Side-chain changes in a minibinder against a Hymenobacter phosphohydrolase

The starting design is a 93-residue helical minibinder, modelled against a metal-dependent HD superfamily phosphohydrolase from Hymenobacter.

Target sequence: MVTTTTLAARWQRLTTPILSDKALQSATYKQLEAAYGGSDRHYHALPHIRALLDAVEHHGVLVQDREVVELAIWFHDVVYSPRRSDNETRSAAQALEFLQYTNLSVARQQRVAFLIERTQDHTQPQPADPDLHFFLDADLQILGATESDYWQYARQVRQEYRLIPDFLYRRGRRQVLEKLLNTPLLYHTAAFRDRLAAPPRRNLQAELKAWANGGV

Starting binder: MISLRELYRRWRETEYLNKQFEKLMEEFVEKYGNLEPKELLEKFKEVFLKNKDKLDWEAQAQYFIFFHDFFIENGIDKKEIDEVYKEIDKEYD

Folding the sequences together gives this model.
Amino acid sequence: MVTTTTLAARWQRLTTPILSDKALQSATYKQLEAAYGGSDRHYHALPHIRALLDAVEHHGVLVQDREVVELAIWFHDVVYSPRRSDNETRSAAQALEFLQYTNLSVARQQRVAFLIERTQDHTQPQPADPDLHFFLDADLQILGATESDYWQYARQVRQEYRLIPDFLYRRGRRQVLEKLLNTPLLYHTAAFRDRLAAPPRRNLQAELKAWANGGV
Amino acid sequence: MISLRELYRRWRETEYLNKQFEKLMEEFVEKYGNLEPKELLEKFKEVFLKNKDKLDWEAQAQYFIFFHDFFIENGIDKKEIDEVYKEIDKEYD
Repeated sequence: MVTTTTLAARWQRLTTPILSDKALQSATYKQLEAAYGGSDRHYHALPHIRALLDAVEHHGVLVQDREVVELAIWFHDVVYSPRRSDNETRSAAQALEFLQYTNLSVARQQRVAFLIERTQDHTQPQPADPDLHFFLDADLQILGATESDYWQYARQVRQEYRLIPDFLYRRGRRQVLEKLLNTPLLYHTAAFRDRLAAPPRRNLQAELKAWANGGV
Repeated sequence: MISLRELYRRWRETEYLNKQFEKLMEEFVEKYGNLEPKELLEKFKEVFLKNKDKLDWEAQAQYFIFFHDFFIENGIDKKEIDEVYKEIDKEYD
């Protein structure tokens, strides 16, 4: 009987061709698993990583450098703290620390770091870069999910920020939601626009309305 | 139990600090680092409200997380902390 592919098996498949050091391969997986499995991780956890890797499986023909994109997926939220604005820079640095031991060229290592760092602000102007477009769209695919899945995500993010009082969280969350709503082309690729279960603007507006209606 | 100075020292050594938060905490610790935890509840509120317009959201977040940790480590009742949060919310805008 063939079982579904585990995240560990997906990591091994990805990294075996680029890394001969099996101890480092295994240790790095354990570090990633520990980071994404931390007690403070609710949305930015292993299911998020799995969802992005699944998007690569479903749309692989759109991805030009699959190894680079998958490495970026694995590392992009490895550092995640509600009290920092540089999570993406730190996540990229952790990726580079691992990648220096692989057979990837320096240019491809820098591509991984670049992709990760661009997740700091999905709404900024982006270069005409198909793998970047795919990666950023995959990272935002939850915005176009069913209402039920979207609200689970929203509650999970709230829980990650649980030490922030409601009035302060509301202010920060409204800023994020408004910025996303004001972005004319939120998804760069037709593949993601065509697959959405719900319009992302509907989900975003519903959450923004909920904060306004709470009288907060 | 932990002193305000010691918790702040640990954060400086182990955490990324927002520059606005760091500047505020250097002054806070200098002025109020010897106060009892219960006295610091009122100062926490007063200092925040006086300075909030100089703090971006990240700095405000670090301020609340830092003091939450401090108050919990020093045995301040969670309900008492929540009452201070309500007072801040009422006066924020």

The binder spans two parts of the target. Its W11, E15, Y16, E58 and Q62 meet a target loop containing R83, R84 and S85. Its fourth helix (W57, Q60, F64, I65) and fifth helix (Y85, I88, D89, Y92) cover a largely hydrophobic target stretch from Y161 to G172, with I65 reaching both parts. Nothing here has been measured, and all structures and outcomes are computed predictions. Each mutant is built from, and compared with, the best design so far, called the reference.

The first mutant combines I65→M in helix 4 with Y92→F in helix 5, and the predicted verdict is neutral. M65 keeps the isoleucine's contacts with target R83, L163 and I164 and adds P82, while F92 lies against target F167 and R171 as the tyrosine does. Binder D69 gains a salt bridge to target R83, but binder D93 loses its bridge to R171 and binder W57 leaves I164. These shifts may offset one another, and neither change is kept.

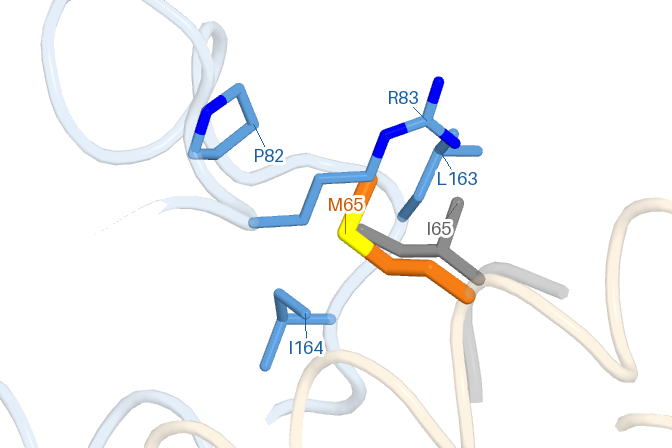
I65→M beside target P82, R83, L163 and I164, with the old side chain gray, the new one orange and target residues blue. Here and below, any dashes link polar atoms that lie close in one sampled model; some don't hold up in repeat predictions, and the text doesn't count them.

The binder is next altered by D89→Y in helix 5, and its modelled grip stays about as it was. Like the aspartate, the tyrosine rests against target F167. It adds a hydrogen bond to target R170, while the salt bridge from binder D93 to target R171 disappears, in what may be an even trade. The starting design remains the reference.

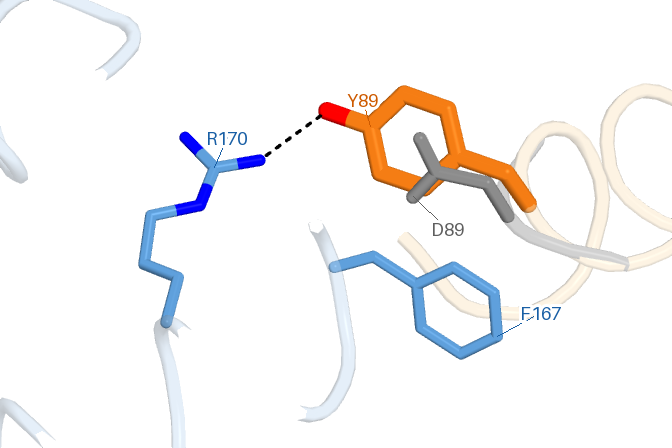
D89→Y with target F167 and R170.

With F64→Y in helix 4, the target is predicted to be engaged less well than by the reference. The ring still meets target P165 and F167 and now reaches L168, so lost contacts do not explain the result. One possibility is that a hydroxyl is costly to bury among these nonpolar side chains. The change is dropped.

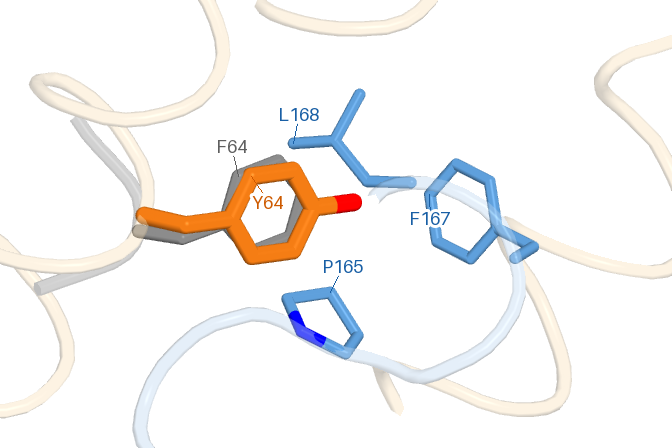
F64→Y with target P165, F167 and L168.

The model suggests that A61→T with F64→Q, both in helix 4, leaves affinity far lower than before. In the reference, A61 only grazes target I164 and L168, and F64 covers target P165 and F167. The mutant cannot be placed reliably, so its contacts are unknown. A polar amide on a hydrophobic patch could be responsible, as could crowding by the branched threonine. Both changes are discarded.

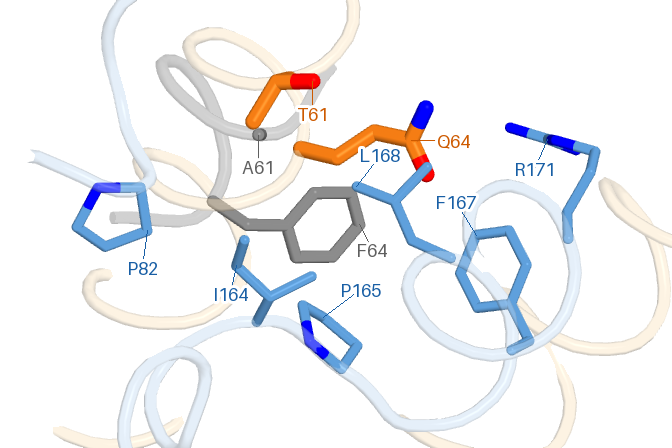
F64→Q and A61→T with target P82, I164, P165, F167, L168 and R171.

E15→K, in the loop after helix 1, together with Q60→M in helix 4, can be regarded as neutral for predicted binding. The lysine replaces a salt bridge to target R83 with a nearby like charge, and M60 leans on target L168 just as the glutamine does. Either that salt bridge contributes little or the methionine compensates for its loss. The reference is unchanged.

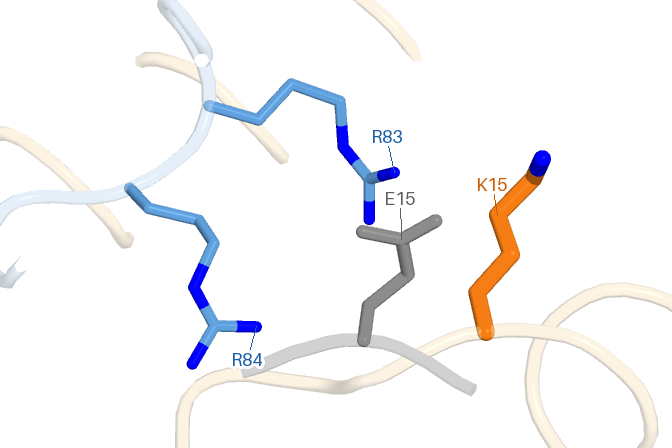
E15→K with target R83 and R84.

For F64→M combined with D89→E, the computed verdict is a gain. M64 keeps the contact with target P165 but gives up F167. E89 stays against target F167 and, being longer than aspartate by one carbon, forms a salt bridge with target R170. The benefit could come from this charge pair, from the flexible methionine fitting better than a rigid ring, or from both. This mutant becomes the reference.

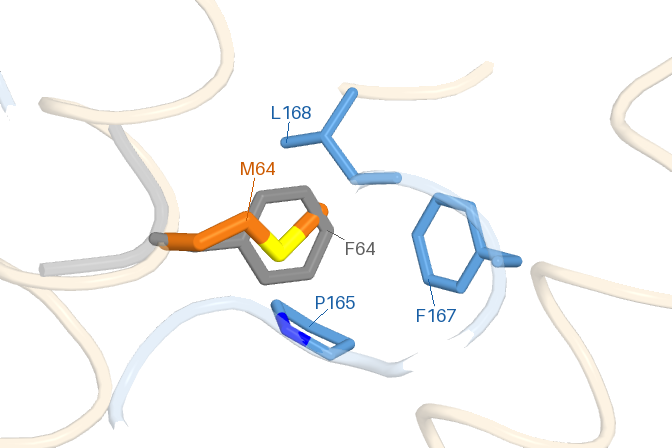
F64→M with target P165, F167 and L168.

Altering helix 5 by Y85→F greatly loosens the binder's predicted grip. Either ring sits against target P165, and the contact that disappears is elsewhere: a hydrogen bond from binder Y92 to target R171 that the current reference makes. The Y85 hydroxyl may help position helix 5, although the contacts do not fully account for so large an effect. Y85 is retained.

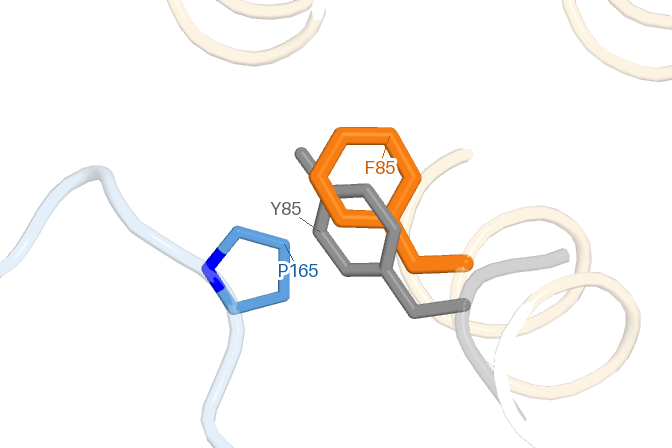
Y85→F with target P165.

With Q62→D and I65→K in helix 4, modelled engagement is far poorer than in the reference. There, Q62 lies along target R83 and hydrogen-bonds to its backbone, while I65 fits among target R83, L163 and I164. No dependable binding arrangement emerges for the mutant. Aspartate lacks glutamine's hydrogen-bond donor, and lysine would bring positive charge to a greasy site beside an arginine, so either could be at fault. Neither is kept.

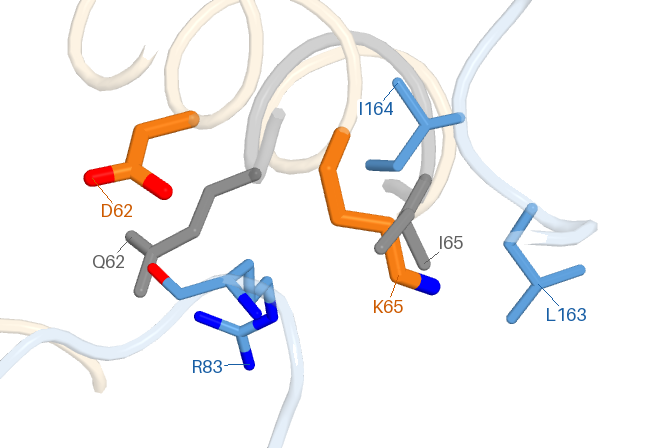
I65→K and Q62→D with target R83, L163 and I164.

According to the model, Y16→G in the binder loop leaves affinity higher than before. The tyrosine's contact with target R84 gives way to hydrogen bonds from the glycine backbone to both the backbone and the side chain of target S85. Meanwhile, binder E58 loses its hydrogen bonds to that serine, and binder E15 loses its salt bridge to target R83. Glycine's small size and conformational freedom plausibly let the two loops meet backbone to backbone. The change is carried forward.

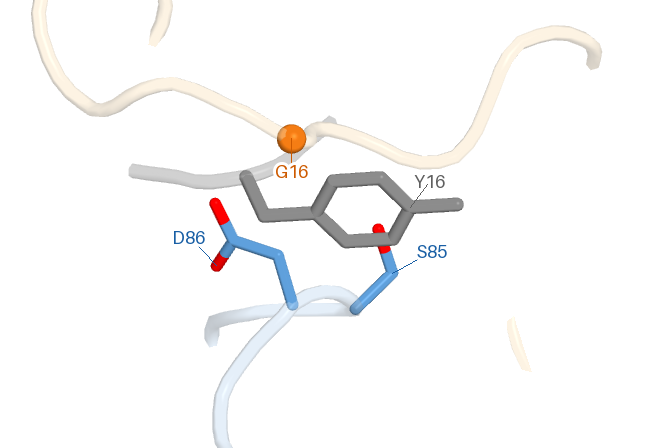
Y16→G with target S85 and D86, the old binder superimposed on the new pose.

The pair E15→I and M64→G amounts to a large downgrade in expected binding. E15, now only brushing target D86 and R90, is replaced by an isoleucine that settles against target R83 and R84. G64, however, loses target P165 and finds no consistent partner, and binder W57 loses its hydrogen bond to the backbone of target L168. Glycine both empties a hydrophobic site and tends to destabilize helices, making it the likelier cause, though it is not tested alone. The reference stands.

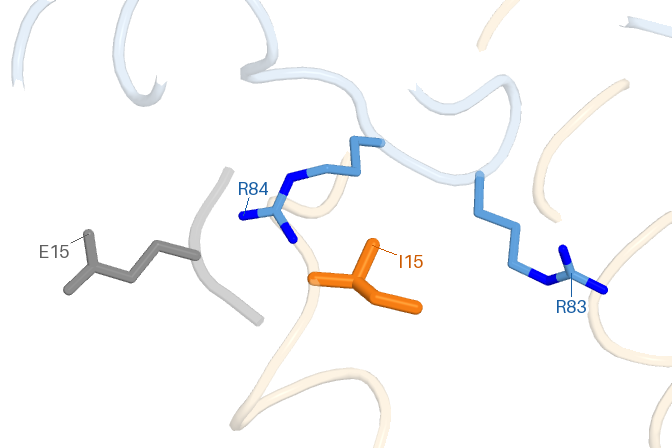
E15→I with target R83 and R84, the old binder superimposed on the new pose.

E15→Y is assessed together with the reversion E89→D, and the predicted verdict is a gain. Y15 exchanges the glutamate's marginal contacts for a place against target R83 and R84, where an aromatic ring can lie along arginine side chains. Binder residue 89 touches target F167 in either form, and the E89 salt bridge to target R170 is already absent from the reference. The contacts therefore point toward the tyrosine, without isolating it. Both changes enter the reference.

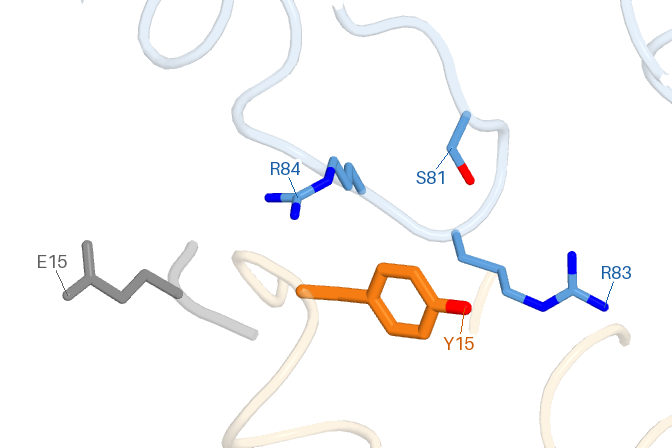
E15→Y with target S81, R83 and R84, the old binder superimposed on the new pose.

When helix 4 is altered by W57→D, the computed grip loosens. The tryptophan spreads across target Y161, I164, L168 and G172 and hydrogen-bonds to the L168 backbone, whereas the aspartate merely skims target G172 and Q175. A short, charged side chain apparently cannot replace the indole's broad nonpolar face and its hydrogen-bond donor. W57 stays.

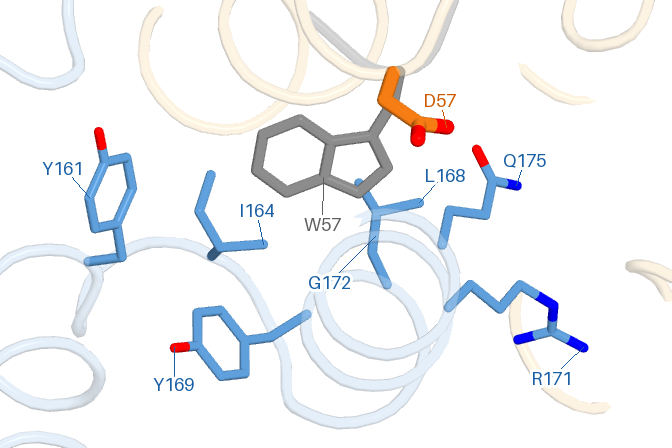
W57→D with target Y161, I164, L168, G172 and Q175 among the surrounding residues.

With G16→E in the loop and H68→L in helix 4, the target is expected to be held less well than by the reference. E16 preserves the backbone-to-backbone bond with target S85 but loses the bond to its side chain, and it presses a negative charge against target D86. L68 touches target L163 as the histidine does. Binder M64 and Y85 gain contact with target F167, and binder D89 forms a salt bridge with target R170, but these additions do not compensate. Repulsion from D86 is a plausible cause, though the leucine may contribute. Both changes are dropped.

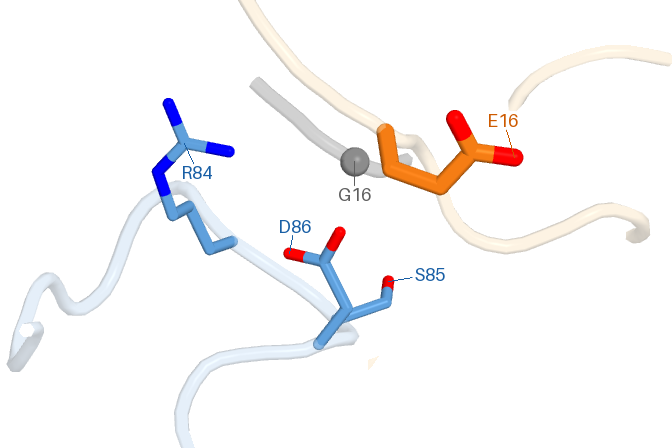
G16→E with target R84, S85 and D86.

The model indicates that Y15→D with I65→D leaves affinity much lower. D15 abandons target R83 and R84 for a salt bridge with target R90. D65 pairs with target R83 but loses the isoleucine's contacts with P82, L163 and I164. The backbone hydrogen bonds from binder T14 and G16 to target R84 and S85 also vanish, although binder E58 regains its bonds to S85 and binder M64 reaches target F167. New salt bridges seem a poor substitute here for nonpolar burial and close loop pairing, and the mutant is set aside.

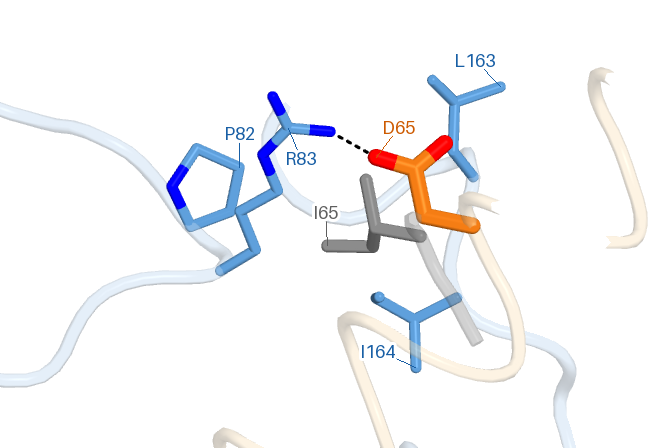
I65→D with target P82, R83, L163 and I164.

G16→N with Y92→F counts as a downgrade in predicted binding. N16 keeps the glycine's hydrogen bonds to target S85 and adds contact with target D86, but the backbone of binder N18 loses its bond to that serine. F92 retains the tyrosine's contacts with target F167 and R171. Because Y92→F also appears in an earlier neutral pair, suspicion falls on position 16, where even an uncharged side chain may disturb the loop. Neither change is adopted.

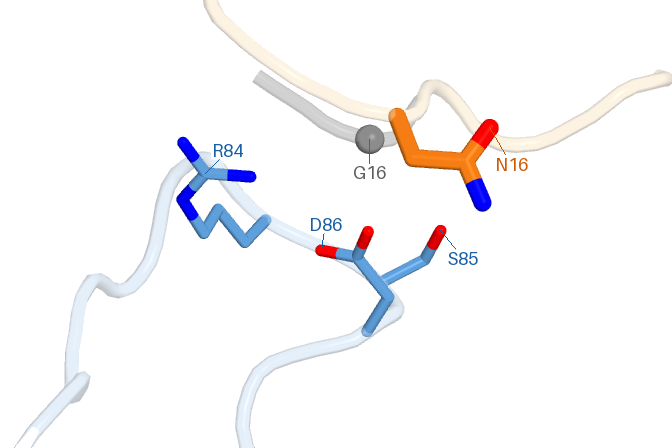
G16→N with target R84, S85 and D86.

The best design overall carries E15→Y, Y16→G and F64→M, with position 89 back at its original aspartate. It is predicted to bind far better than the starting design, and its interface is modelled with confidence.

Final binder: MISLRELYRRWRETYGLNKQFEKLMEEFVEKYGNLEPKELLEKFKEVFLKNKDKLDWEAQAQYMIFFHDFFIENGIDKKEIDEVYKEIDKEYD

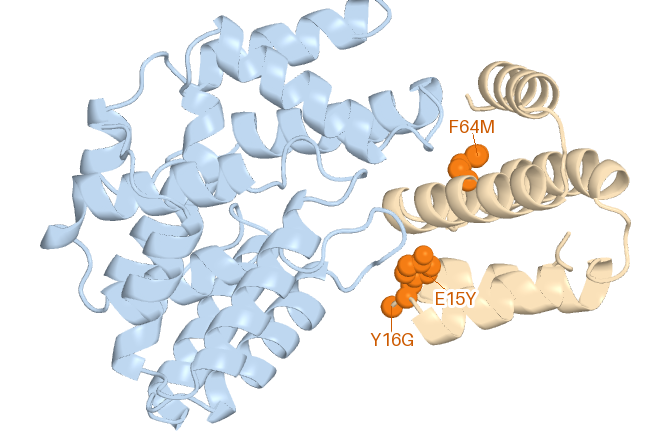
The whole final complex, with the target pale blue, the binder pale orange and the side chains that differ from the start as orange spheres.

Against the target's R83–S85 loop, the predictions favor a close backbone approach. Glycine is the preferred residue among those tried at binder position 16, with the backbones of T14, G16 and N18 supplying hydrogen bonds. Tyrosine at binder position 15 appears to suit the target arginines, and binder W11, Q62 and D69 complete the surroundings of R83.

Against the target's hydrophobic stretch, the predictions favor tryptophan at binder position 57, a nonpolar side chain such as methionine at 64, isoleucine or possibly methionine at 65, and tyrosine at 85. Binder I88, D89 and Y92 cover target F167, and D93 pairs with target R171. The evidence is most direct for G16, W57 and Y85, each tested by a single change. The modelled outcomes argue against polar residues or glycine at 64, charge at 65, a side chain at 16 and removal of the Y85 hydroxyl, and more generally against giving up nonpolar contact for an extra salt bridge.